Client: What is the target, and where is its site?

Consultant: It is a DUF7674 family protein from Proteiniphilum, possibly a single domain. The site is a mostly helical surface near the C-terminus. Every structure and binding effect here comes from computation rather than measurement.

Client: The target sequence: MKPRLDQYFKRWIPEAYSYDITNKEIDKEVEDYKILHYLGWFCAKHFGELKASEILKMITSLYESEDLFIQNAIENEFLTVLTFNLGVDNLIEIIKTLPQDLQTVYIKVLLEITKEKKI

The starting 64-residue minibinder: PPFFFRELLAAFKSGKATPEDLEAIRRMEERLRKLESGEISGDERLALAIEVILLFDKFRRNNQ

In silico complex, binder last:
Amino acid sequence: MKPRLDQYFKRWIPEAYSYDITNKEIDKEVEDYKILHYLGWFCAKHFGELKASEILKMITSLYESEDLFIQNAIENEFLTVLTFNLGVDNLIEIIKTLPQDLQTVYIKVLLEITKEKKI
Amino acid sequence: PPFFFRELLAAFKSGKATPEDLEAIRRMEERLRKLESGEISGDERLALAIEVILLFDKFRRNNQ
Repeated sequence: MKPRLDQYFKRWIPEAYSYDITNKEIDKEVEDYKILHYLGWFCAKHFGELKASEILKMITSLYESEDLFIQNAIENEFLTVLTFNLGVDNLIEIIKTLPQDLQTVYIKVLLEITKEKKI
Repeated sequence: PPFFFRELLAAFKSGKATPEDLEAIRRMEERLRKLESGEISGDERLALAIEVILLFDKFRRNNQ
């Protein structure tokens, strides 16, 4: 069963759905990417707060569902936006809180971002 | 389909890596492959994470 982001986040974080998704003709996959983009920013802005920590737990659970589209969206939007909005100490802290498999995934994401800056 | 983040990454492309930076990245990629294969784990994973974070931060600062 493919997980659906709106089942978990629309009621809990409605502003993720109001700012970036004003056109109801947006493809559902594009909508999911916009939501994960907002959540990455939110978790960085509110790093250490309960709501941000709970979002990280839900993102972890979504990644472990092994849906390839959701995994790619988490890597390319959520983790990347989170990375650009956290300082060094908070980046180290967030990686240490992740399960080991996700730690390796995040290292890969960080390295890919770093390589993109060289082109 | 292009995802929105790729457009953000294009805005951050600017400086060039030094030869030393390129060699560091090559070594990091090899250690990542070893992590993925199970050849290394544990503290080595955290050490790699910290090194990649520091390199990312170096490039992030140099682009401002």

Each step modifies the reference, the best design so far. What about I25E+V52K?

Consultant: Binder Ile25 rests against target Lys115, and Val52 against target Leu110 and Leu111. The pair is predicted to diminish binding sharply. No reliable bound arrangement emerges, plausibly because lysine brings charge among leucines, though either replacement could be responsible.

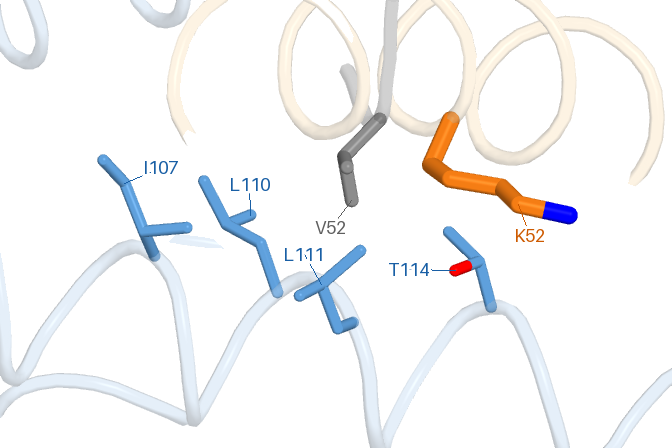
V52K near target Leu110 and Leu111, with the old side chain gray, the new one orange and target residues blue. Each close-up shows one of several predicted models, with close polar atoms joined by dashes; some don't hold up in repeat predictions, and the text doesn't count them.

Client: And F4L+L48K?

Consultant: Phe4 contacts target Lys34, and Leu48 target Ile107. This variant scores far below the reference. Its placement becomes uncertain; a charge facing nonpolar Ile107 is a likely cause, although F4L may contribute.

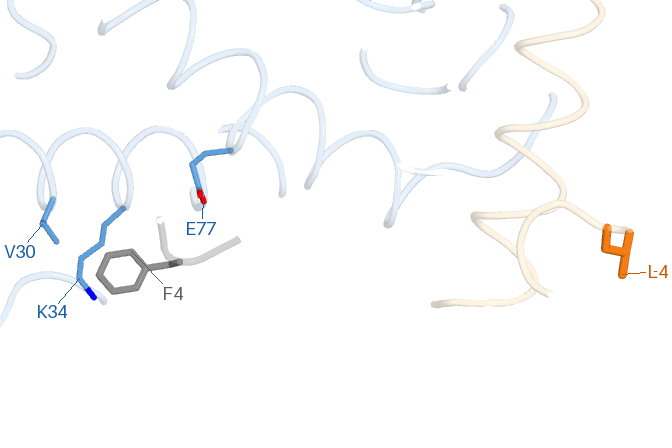
F4L, overlaid on the earlier pose, near target Val30, Lys34 and Glu77.

Client: What does F3W+S14N do?

Consultant: Phe3 has no consistent partner, while Ser14 grazes target Lys117. The result is inferior by the score. Neither new residue holds a contact, so the interface offers little explanation.

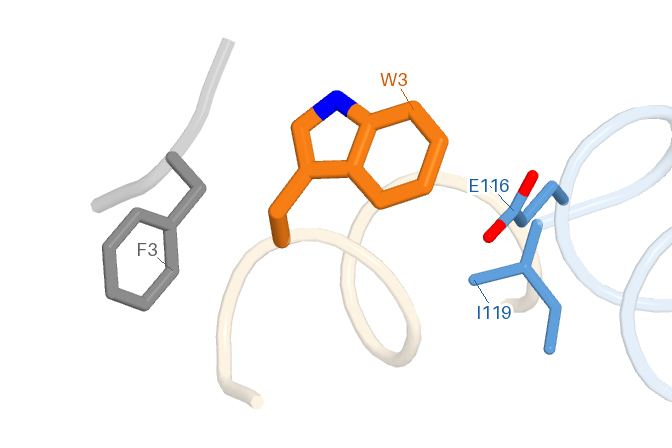
F3W near target Glu116 and Ile119, with the old binder overlaid on the new pose.

Client: How about L48D+R60Y?

Consultant: Leu48 meets target Ile107, and Arg60 hydrogen-bonds to the target backbone at Thr83 and Leu86. This is expected to be a much weaker binder. No convincing complex forms. Aspartate probably suits Ile107 poorly, and tyrosine lacks arginine's multiple hydrogen-bond donors.

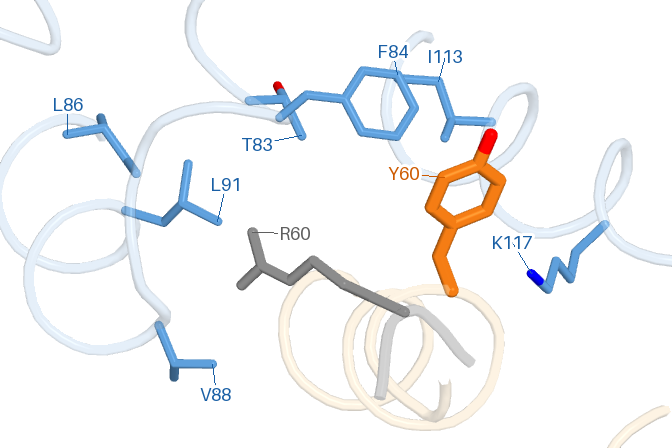
R60Y near target Thr83, Phe84 and Leu86.

Client: And I50R+L55F?

Consultant: Ile50 lies against target Ile92, and Leu55 against target Thr114. The pair scores below the reference. Both contacts persist amid some repacking, but Arg50 approaches target Lys96. Repulsion between positive charges may matter, as may phenylalanine's bulk.

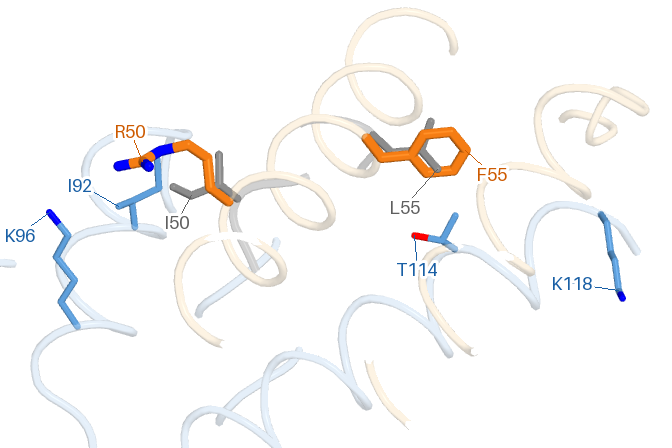
I50R+L55F with target Ile92, Lys96, Thr114 and Lys118.

Client: What happens with L46S+F59I?

Consultant: Leu46 touches target Lys96, while Phe59 spans target Thr114, Lys117 and Lys118. This step is predicted to diminish binding. Ser46 only brushes target Gln103, and Ile59 scarcely reaches Thr114, suggesting that smaller side chains cover too little surface.

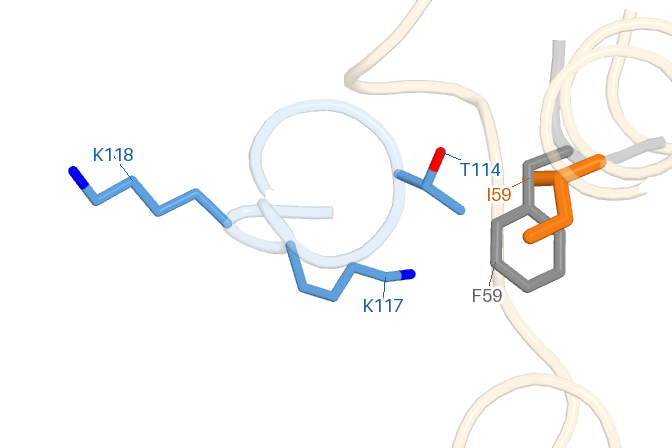
F59I beside target Thr114, Lys117 and Lys118.

Client: And L9R+G15V?

Consultant: Leu9, in the first helix, grazes target Glu116; Gly15, in the following loop, grazes target Lys117. The pair is predicted to boost binding and becomes the reference. Arg9 lightly touches target Asn76 and Glu116, and Val15 target Lys117 and Lys118. Charge attraction or a less flexible loop might help, but such faint contacts establish neither.

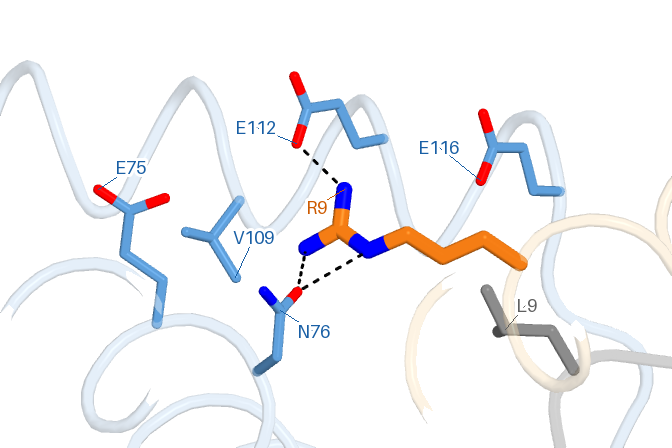
L9R near target Asn76, Glu112 and Glu116, with the old binder overlaid on the new pose.

Client: What about L48Y?

Consultant: Leu48, in the third helix, sits against target Ile107. The variant is far inferior by the score. Tyr48 keeps that contact and the binder's second helix gains others, but binder Arg45 loses target Gln103. The large ring may unsettle a snug fit, though the contacts hardly explain so large a drop.

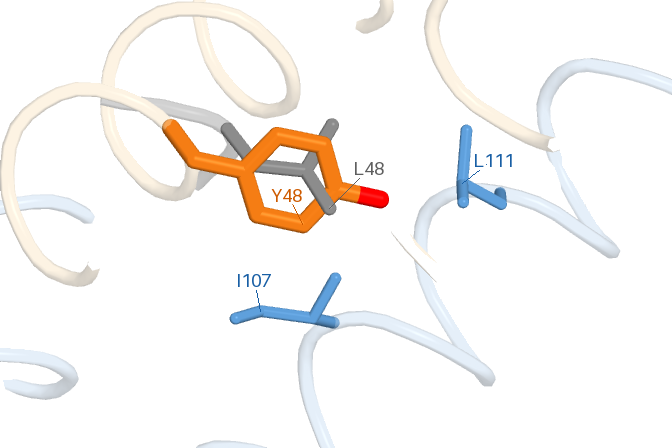
L48Y beside target Ile107 and Leu111.

Client: And R60Q?

Consultant: Arg60 donates hydrogen bonds to the backbone of target Thr83 and Leu86. This is expected to be a weaker binder. Gln60 merely skims target Phe84, probably being too short to make those bonds.

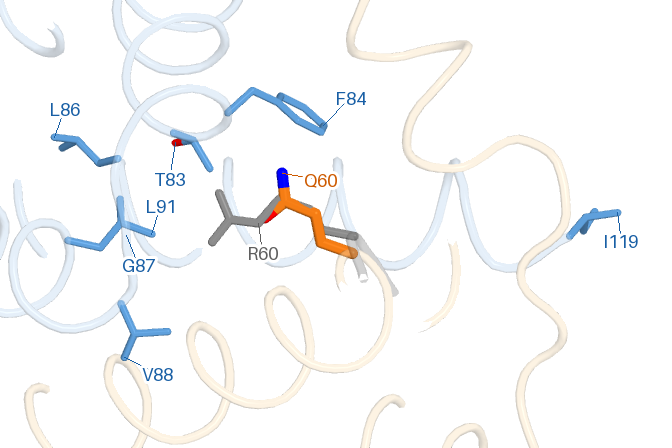
R60Q near target Thr83, Phe84 and Leu86.

Client: How does F12H fare?

Consultant: In the reference, Phe12 of the first helix leans on target Glu116. The variant is superior by the score and is carried forward. His12 has no lasting target contact, while binder Phe59 gains packing against target Lys118. The benefit may be indirect, with a smaller, more polar ring letting the binder settle differently.

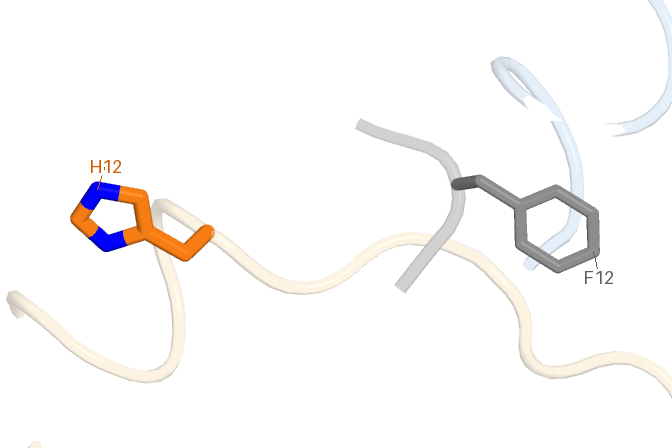
F12H, with the old binder overlaid on the new pose.

Client: And K13A?

Consultant: Loop residue Lys13 pairs with target Glu116 in the starting design but has no steady partner now. The variant scores about level with the reference and is not kept. Ala13 also lacks a partner, so the lysine seems dispensable.

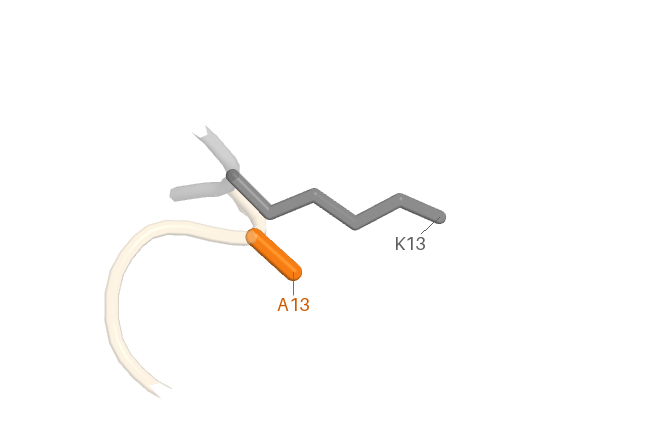
K13A, with the old binder overlaid on the new pose.

Client: What about E29A+L32T?

Consultant: In the second helix, Glu29 lies against target Leu111 and forms a salt bridge with target Lys115; Leu32 meets target Lys108. The pair is predicted to diminish binding. Thr32 retains its partner, but Ala29 only grazes Leu111. The lost bridge may be the cost, despite a new one between binder Glu36 and target Lys108.

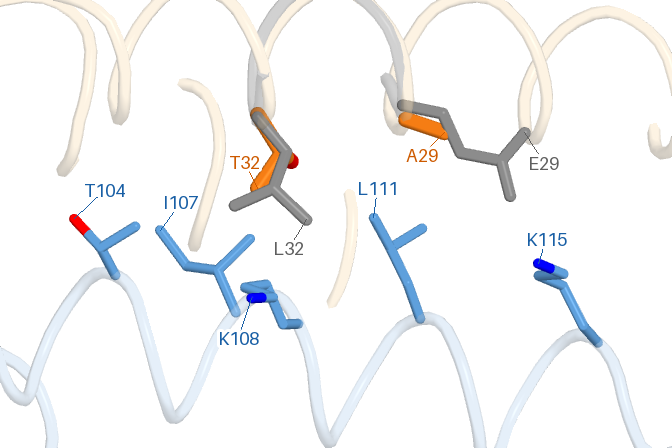
E29A+L32T with target Lys108, Leu111 and Lys115.

Client: And F3Y?

Consultant: Phe3 still has no stable target contact. Predicted binding is essentially unchanged, and the reference stays. Tyr3 finds no partner either, so its hydroxyl presumably adds little.

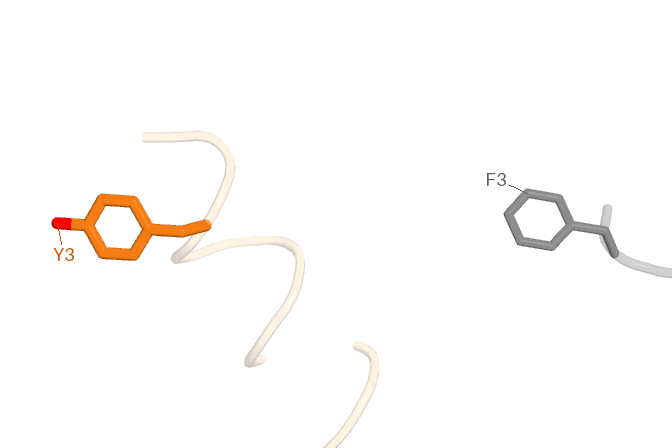
F3Y, with the old binder overlaid on the new pose.

Client: What does L32F do?

Consultant: Leu32 rests on target Lys108. The replacement scores below the reference. Phe32 reaches target Thr104, Ile107, Lys108 and Leu111, yet binder Ile25, Ile53 and Phe59 lose target Lys115, Val88 and Lys118, respectively. Extra bulk here seems to loosen the fit elsewhere.

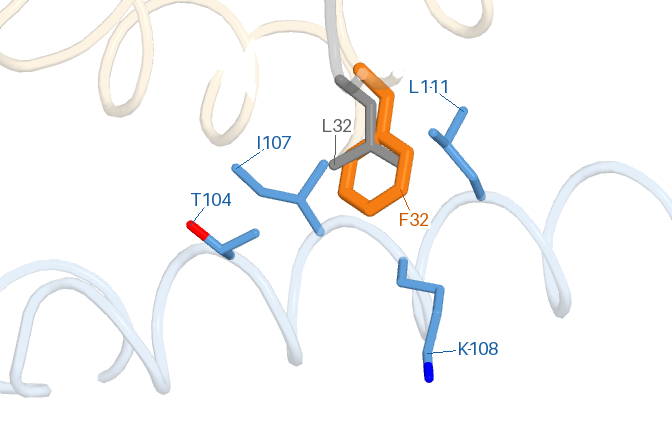
L32F among target Thr104, Ile107, Lys108 and Leu111.

Client: How about E29F+L48M?

Consultant: Glu29 touches target Leu111 and bridges to target Lys115, while Leu48 contacts target Ile107. The combination is inferior by the score. Met48 keeps that contact, and Phe29 covers target Leu111, Glu112 and Lys115 without the salt bridge. Packing may not replace charge pairing, though flexible methionine could also cost something.

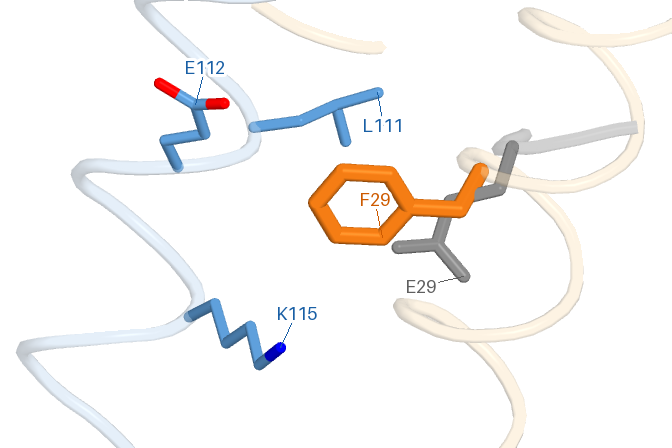
E29F beside target Leu111, Glu112 and Lys115.

Client: And E29Q+F59Y?

Consultant: Glu29 has those same partners, and Phe59 lies across target Thr114 and Lys118. This is expected to be a weaker binder. Neutral Gln29 only brushes Leu111 and Lys115, while Tyr59 keeps Lys118 but loses Thr114. Either the missing charge or the added hydroxyl could be responsible.

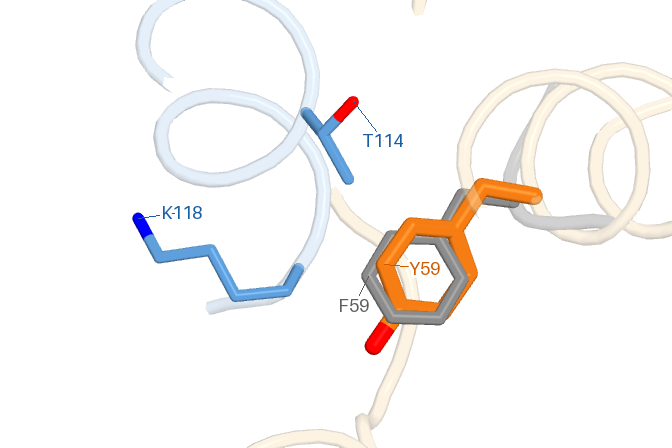
F59Y beside target Thr114 and Lys118.

Client: Which design comes out best overall?

Consultant: The one carrying L9R+F12H+G15V, which scores far above the start and has a confidently predicted interface. Its sequence: PPFFFRELRAAHKSVKATPEDLEAIRRMEERLRKLESGEISGDERLALAIEVILLFDKFRRNNQ

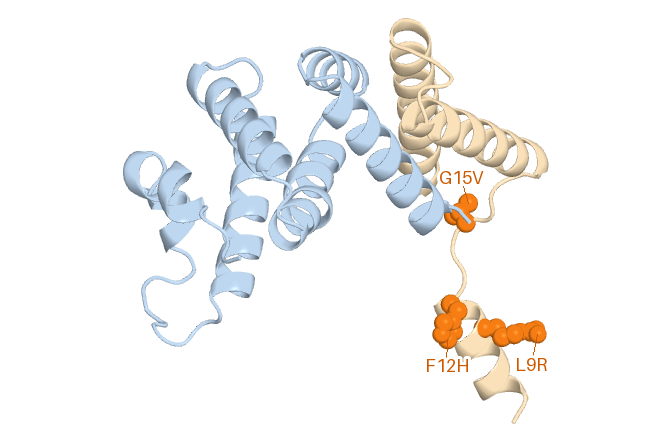
The final complex, with the target pale blue, the binder pale orange and side chains differing from the start as orange spheres.

Client: So what does this target want from a binder?

Consultant: The predictions favor a nonpolar face on the binder's third helix. Leu48, Ala49, Val52, Ile53 and Phe56 cover a patch including target Leu91, Ile95, Ile107, Leu110 and Leu111, although positions 49, 53 and 56 are supported by contacts alone. Around that core, they favor arginine at binder position 60 for backbone hydrogen bonds and leucine at 32. Paired replacements also suggest keeping glutamate at 29, opposite target Lys115, and phenylalanine at 59.

They disfavor tyrosine at 48 and phenylalanine at 32, even when contacts multiply. Less certainly, they argue against charge at 48 or 52, positive charge near target Lys96, and smaller side chains at 46 and 59. The predicted gains come from the periphery, in the first helix and its loop, with the core left intact.